# Side-chain swaps in a minibinder for a nucleotidyl transferase domain

The starting design was a 72-residue minibinder that rested its first and third helices against a nucleotidyl transferase domain-containing protein from Nitrospinota.

Target: MKAMILAAGYGERMRPLTNSIPKPLLPISDKPILYYTLQLLKKNGIFEVVINLHHLPDMIMDAFGDGSSFGMKIHYSYEKEILGTAGGIKAAEKILKDGTFLVINSDILVDIDINKVLEFHKQKRAVVTMVLRQDTAVDRYGAIEIDSDGRIRRFLGKPEYKGSLPLKKMMFTGIHIVEPEIFDEIPSKKYCGITEETYPKLMNKNTLMYGYEFNGYWIDIGTPERYENAKGEVAKIFNTY

Starting design: DKDLEIIFKAVLIIKNMLLEAKGKLSKRSVDLFNEFKSLYDQWKAEKDPKEKERLKEEALEVDVKWMRSLRQ

Predicted structure:
Amino acid sequence: MKAMILAAGYGERMRPLTNSIPKPLLPISDKPILYYTLQLLKKNGIFEVVINLHHLPDMIMDAFGDGSSFGMKIHYSYEKEILGTAGGIKAAEKILKDGTFLVINSDILVDIDINKVLEFHKQKRAVVTMVLRQDTAVDRYGAIEIDSDGRIRRFLGKPEYKGSLPLKKMMFTGIHIVEPEIFDEIPSKKYCGITEETYPKLMNKNTLMYGYEFNGYWIDIGTPERYENAKGEVAKIFNTY
Amino acid sequence: DKDLEIIFKAVLIIKNMLLEAKGKLSKRSVDLFNEFKSLYDQWKAEKDPKEKERLKEEALEVDVKWMRSLRQ
């Protein structure tokens, strides 16, 4: 399985620091954030990745090269203009379209068994499986609502749910397993958000979309406070580290 | 300055990561790192705000050159 790492953002909430260094290169303990993402993927048997780039792209490419020094194969997808999450994935279609693939944000630290998420994805015959968690910040990140079978029924409070069973409000972790058929729903060379545009459209077509509930260690490196917290906790993520 | 401190730490971590992975860096990369470190140390000790900003800008320029040297 190949993976897409989303690294094209400006890191605006970390400004002015991210004016000079891209967020994926910010240090956590003794390694850049992106290193931990690569190690997670490698640990889970994923050795070929695409990284989209926009902000300070040369710094990321200079640090990681073609990935061979790290036992990986890294492709870079440079975006002259920011394409959004779906647009970035679409730009990498040639590399990703040959099978099921993982998408992961570059600014998270997570201790997760990706093979269990893939097993769930296959068992559900899902086109999309989003890794979701309960979190008090759910309203800030936008809610994704699942039924008792884990099927996604609402994105950001839409559409109106007419079922009798309660929905569980969940937060998206930035990790999803995706089938290549999603590429048909994403325009080329155009800004497109995956959760804002593509996934709601797929859901309205009754596409099989599921939430995998994950309550293990997860943090988004989105603010200075969260960044400082992550520095103290990296050993828990990597067991011996 | 807070952001140059994080940039220096990032540079040091990337340098050490690559030494671990590759065994050595080129002479040019080593020389540029030493130049960057010298400018960082001067910046950290500098009390004149105008000179401190000048040192920071020079250090950031050397940082770009150092990062570029990692490909070659």

Helix 1 laid a mostly hydrophobic face across the target, from Leu17 past Pro27 and Pro32 to Phe70. Helix 3 met the target's Met59 and offered two arginines to its acidic Asp58 and Asp62. All structures and outcomes here were computed, not measured.

## The acidic patch and the middle of helix 1

Round 1 put leucine in place of Arg71, which formed salt bridges with target Asp58 and Asp62. The predicted effect on affinity was severely detrimental. No reliable binding pose emerged, probably because leucine could not pair with either carboxylate.

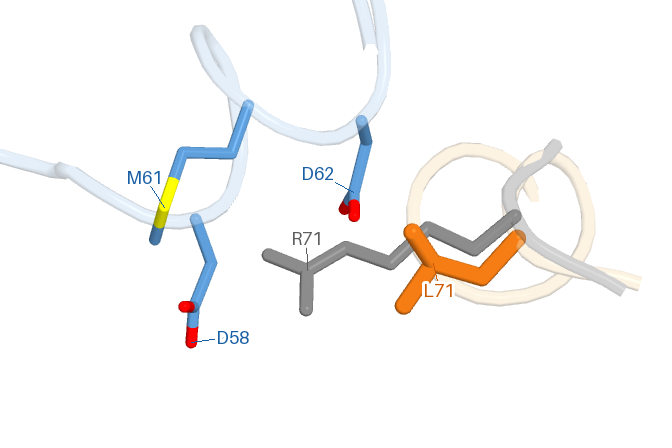
Leucine (orange) in place of binder Arg71 (gray), overlaid on the earlier pose beside target Asp58, Met61 and Asp62 (blue). Only one of the repeated predictions is pictured each time, with dashes for its possible hydrogen bonds; the description keeps to bonds found in a majority of the models.

Round 2 tried valine in place of Leu18, which only grazed target Ala63 and Phe70. Once the swap was made, the modelled interaction was undermined. Valine brushed target Asp62 and Ala63, while binder Ile13 and Met17 lost some packing, suggesting that the helix had shifted.

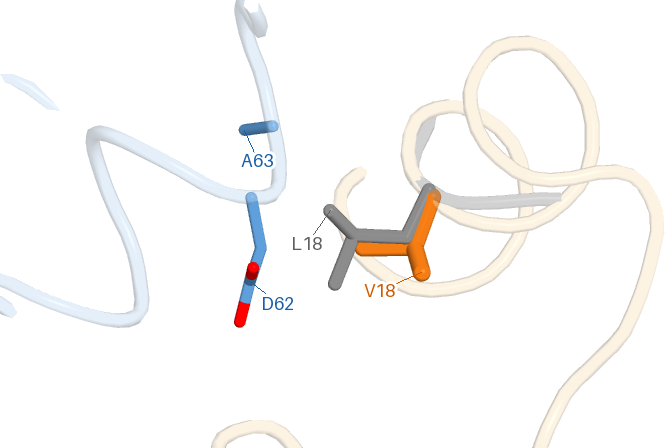
Valine in place of binder Leu18, near target Asp62 and Ala63.

Round 3 put leucine in place of Ile13, which nestled against target Pro27, Asp30, Lys31 and Pro32. The prediction came out far worse, with no dependable pose. These side chains are isomers, so the loop may prefer one that branches close to the backbone.

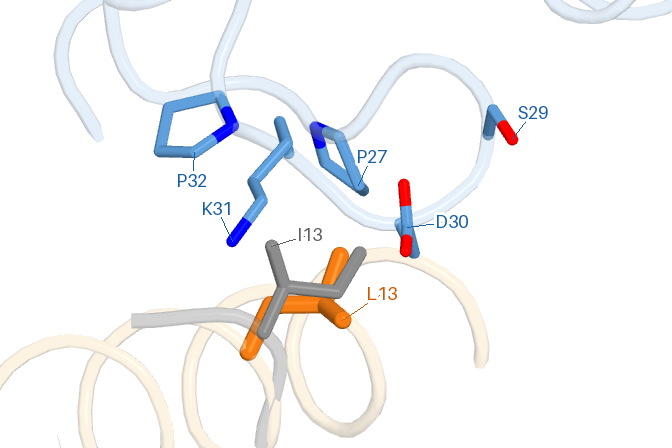
Leucine in place of binder Ile13, by target Pro27, Asp30, Lys31 and Pro32.

Round 4 tried lysine in place of Arg68, a salt-bridge partner of target Asp58. The expected effect on affinity was beneficial, and this became the working design. Lysine lost the bridge and merely skimmed target Asp62, so the contacts did not explain the gain.

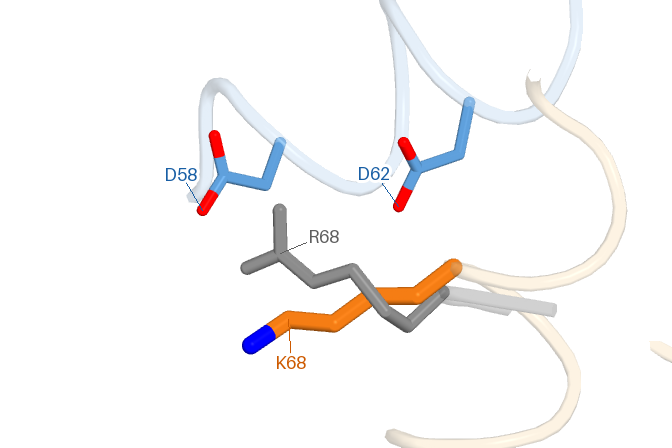
Lysine in place of binder Arg68, near target Asp58 and Asp62.

## Along the face of helix 1

Round 5 put glutamate in place of Ile14, which lay against target Ala63. With this swap, the predicted interaction was badly undermined, and the binder could not be placed with confidence. Burying a charge among nonpolar residues was the likely cost.

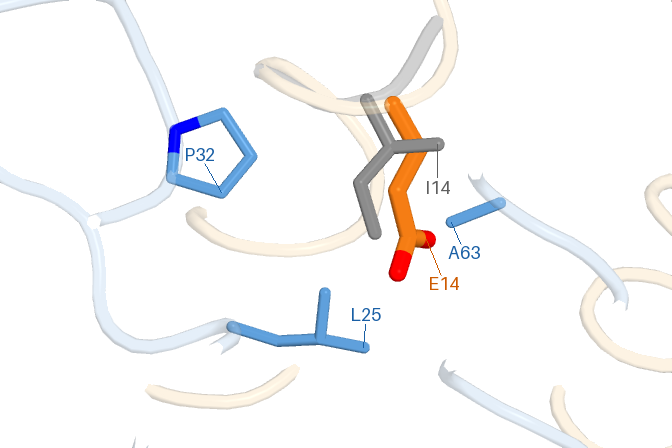
Glutamate in place of binder Ile14, overlaid on the earlier pose beside target Leu25, Pro32 and Ala63.

Round 6 combined glutamate in place of Asp3, alanine in place of Ile7 and lysine in place of Arg71. Asp3 and Ile7 had touched target Ser20, while Arg71 had leaned on target Met61 and paired with Asp62. The computed verdict was worse. Glu3 hydrogen-bonded to target Ser20 and Ala7 met target Ile21, but Lys71 made no salt bridge. That loss may have mattered, though no swap was tested alone.

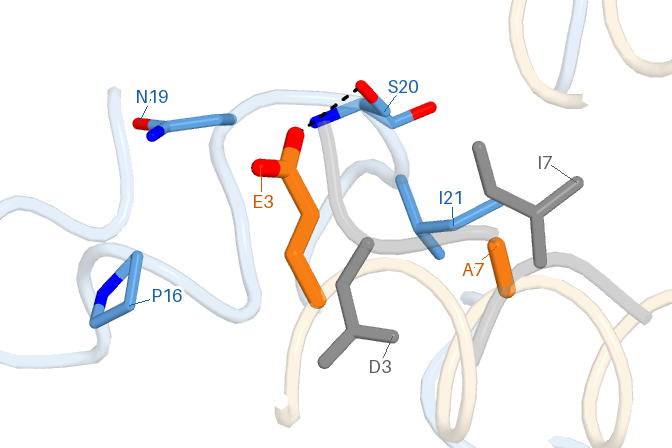
Glutamate and alanine in place of binder Asp3 and Ile7, near target Ser20 and Ile21.

Round 7 tried aspartate in place of Ala10, then resting on target Ile21. The predicted effect on affinity was strongly detrimental. No convincing pose remained, plausibly because this hydrophobic patch could not compensate a carboxylate for its lost water.

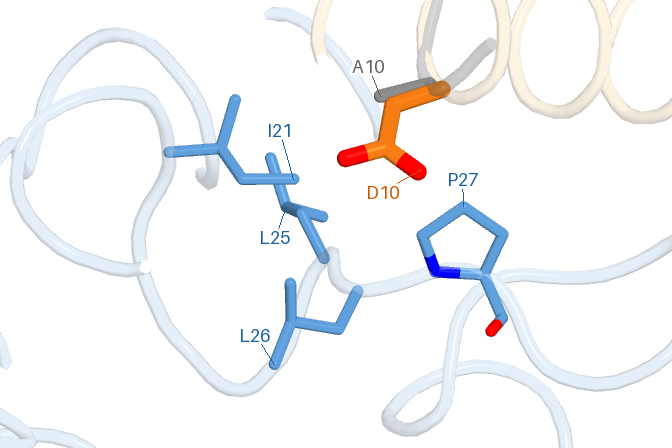
Aspartate in place of binder Ala10, overlaid on the earlier pose beside target Ile21, Leu25 and Pro27.

Round 8 put phenylalanine in place of Met17, which reached among target Lys31, Pro32, Tyr35, Phe64 and Phe70. Once it was in, the modelled interaction was greatly weakened and the pose uncertain. A flexible methionine probably fitted where a rigid ring could not.

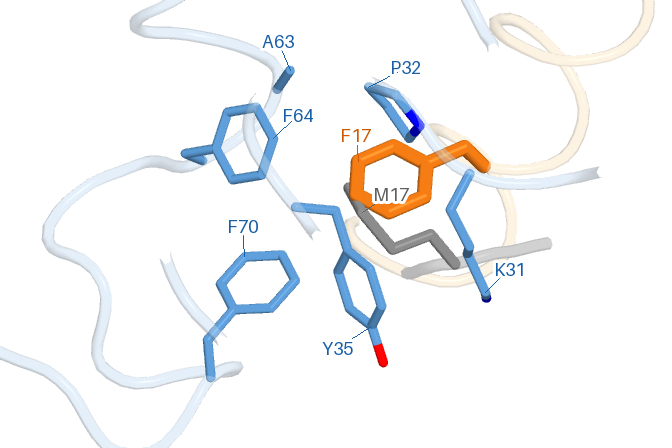
Phenylalanine in place of binder Met17, among target Pro32, Tyr35, Phe64 and Phe70.

## The ends of helix 1

Round 9 tried leucine in place of Ala21, which touched target Ser69 and Phe70. The prediction was far worse, with no trustworthy pose. The extra bulk may have been awkward in this particular design, but there were no contacts to confirm it.

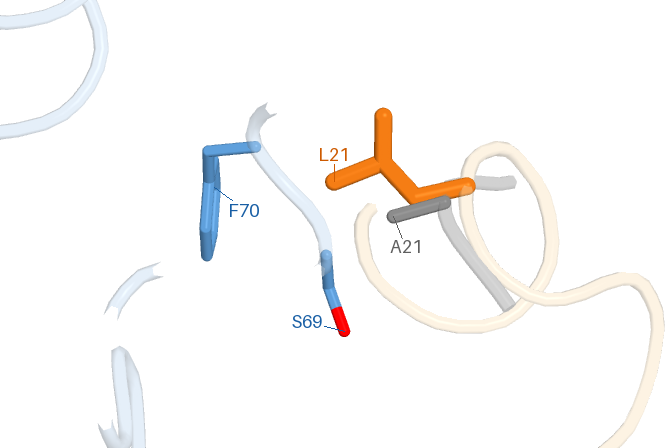
Leucine in place of binder Ala21, beside target Ser69 and Phe70.

Round 10 put tyrosine in place of Lys2, which scarcely reached target Asn19 and Ser20. The expected effect on affinity was heavily detrimental. Tyrosine gained packing against target Leu17 and Pro224, which left the drop unexplained.

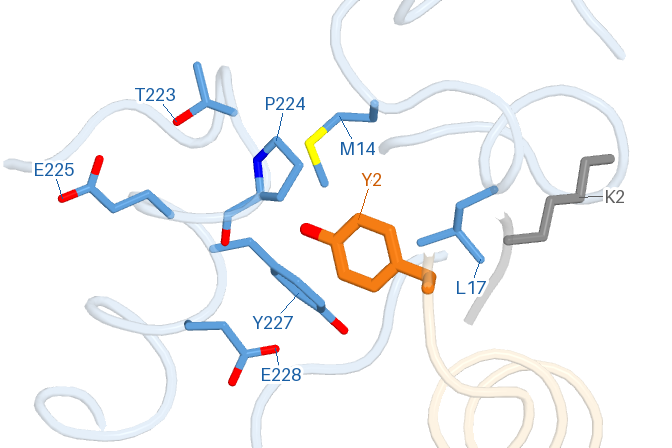
Tyrosine in place of binder Lys2, near target Leu17, Pro224 and Tyr227.

## Helix 3 and the target's proline loop

Round 11 tried phenylalanine in place of Met67, which sat against target Met59 and Asp62. With this swap, the predicted interaction was strengthened, and Phe67 joined Lys68 in the working design. The ring kept both partners and reached target Leu25, as binder Ile14 now did too. It likely filled the hydrophobic space more completely.

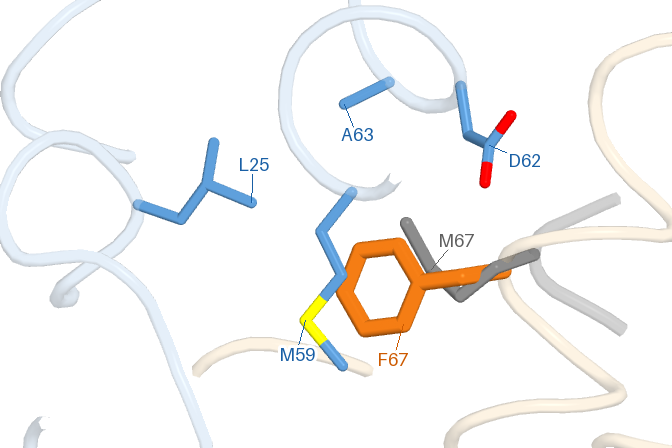
Phenylalanine in place of binder Met67, by target Leu25, Met59 and Asp62.

Round 12 combined glutamate in place of Ile13, tryptophan in place of Phe67 and alanine in place of Arg71. On the target, the old residues had engaged the Pro27–Pro32 loop, the Leu25 and Met59 patch, and the aspartate pair, respectively. The computed verdict was far worse, without a reliable pose. A charge near target Asp30, an oversized ring and missing salt bridges could each have contributed.

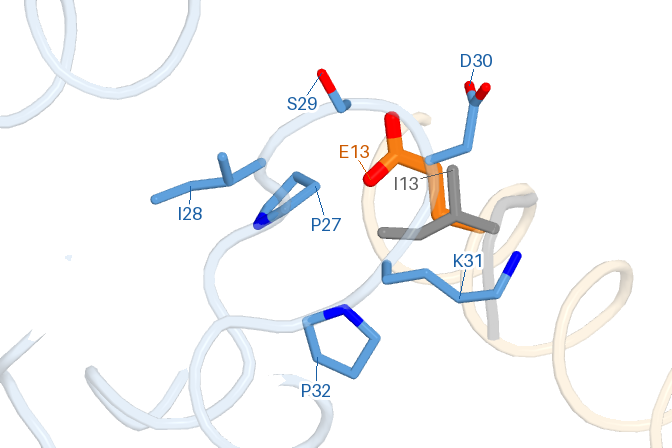
Glutamate in place of binder Ile13, along the target loop from Pro27 to Pro32.

Round 13 again put glutamate in place of Ile13, now with tyrosine in place of Phe67 and phenylalanine in place of Leu70. Ile13 had lain on the loop, and the other two had both touched target Asp62. The predicted effect on affinity was sharply detrimental, and the pose was again doubtful. The shared glutamate was a reasonable suspect, but it was never isolated.

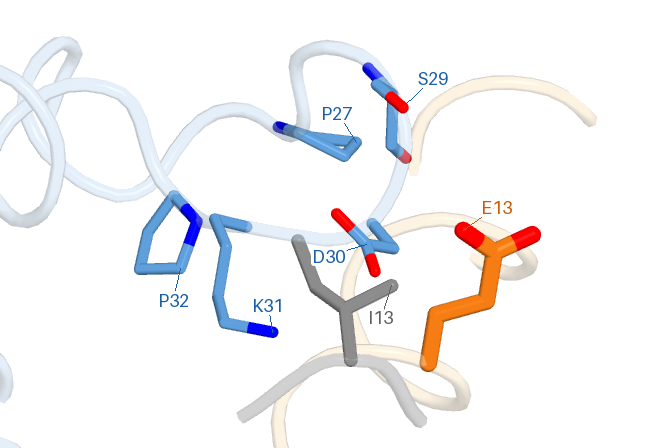
Glutamate in place of binder Ile13, overlaid on the earlier pose beside target Pro27, Asp30 and Lys31.

Round 14 put methionine in place of Ala10 and tyrosine in place of both Glu20 and Leu60. Ala10 had rested on target Pro27, Glu20 had paired with target Lys31, and Leu60 had grazed target Ser20. Once these swaps were made, the modelled interaction was undermined. Met10 spread across target Ile21, Leu25, Pro27 and Met59, but neither tyrosine found a lasting partner. Losing the salt bridge and some helix 1 packing may have outweighed the added surface.

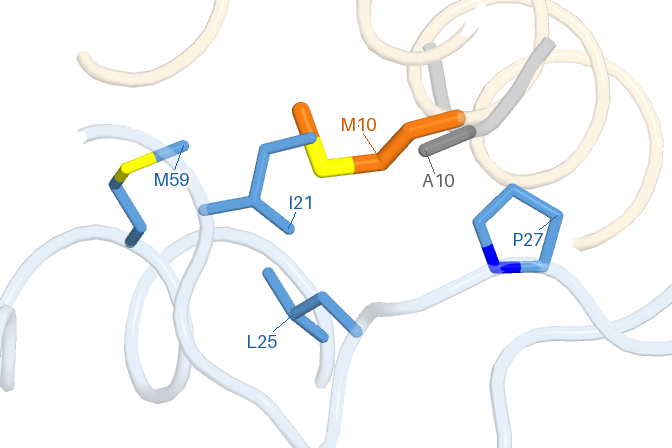
Methionine in place of binder Ala10, among target Ile21, Leu25, Pro27 and Met59.

Round 15 combined valine in place of Ile13, methionine in place of Asp63 and arginine in place of Lys68. Ile13 had covered the loop, Asp63 had brushed target Ser20 and Met59, and Lys68 had skimmed the aspartate pair. The prediction was better, and all three entered the working design. Val13 kept the loop contacts except target Pro32, Met63 settled against target Met59, and Arg68 regained no salt bridge. New nonpolar packing and preserved branching may have helped, but the credit could not be divided.

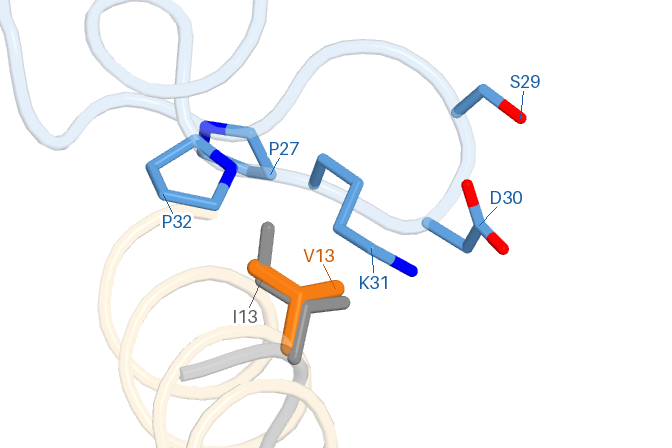
Valine in place of binder Ile13, by target Pro27, Asp30, Lys31 and Pro32.

## The rim at target Ser69 and Phe70

Round 16 repeated leucine in place of Ala21, which still touched target Ser69 and Phe70. Essentially no effect on affinity was expected, and the working design kept alanine. Leucine leaned on target Phe70 alone. The contrast with round 9 suggested that tolerance for bulk here depended on the rest of the binder.

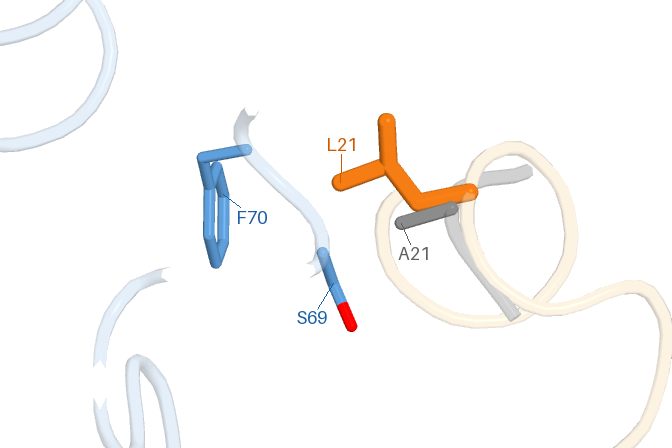
Leucine in place of binder Ala21, next to target Ser69 and Phe70.

## What this target wants

The best design came from round 15, with a confidently modelled interface and a predicted ranking far above the start. It differed from the start by Val13, Met63 and Phe67, with position 68 back at arginine.

Best design: DKDLEIIFKAVLVIKNMLLEAKGKLSKRSVDLFNEFKSLYDQWKAEKDPKEKERLKEEALEVMVKWFRSLRQ

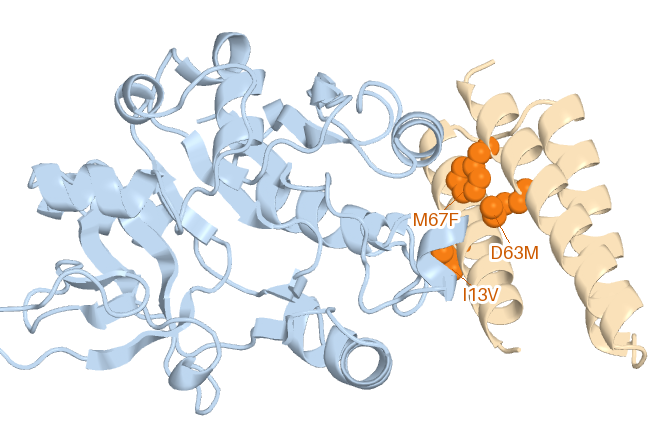
The final complex, with the target pale blue, the binder pale orange and the changed side chains as orange spheres.

On binder helix 1, the predictions favored a closely fitted nonpolar face: alanine at 10, β-branched valine or isoleucine at 13, isoleucine at 7 and 14, and flexible methionine at 17. Beside that face, the best design kept Glu20 paired with target Lys31, leucine at 18 and the safer alanine at 21.

On helix 3, they favored phenylalanine at 67 against target Leu25 and Met59, possibly helped by methionine at 63, and arginine at 71 for target Asp58 and Asp62. Position 68 needed no salt bridge.

The predictions argued against acidic side chains at binder positions 10, 14 and probably 13, leucine at 13 or 71, phenylalanine at 17 and tyrosine at 2. Matching shape and charge appeared to count for more than simply adding contacts.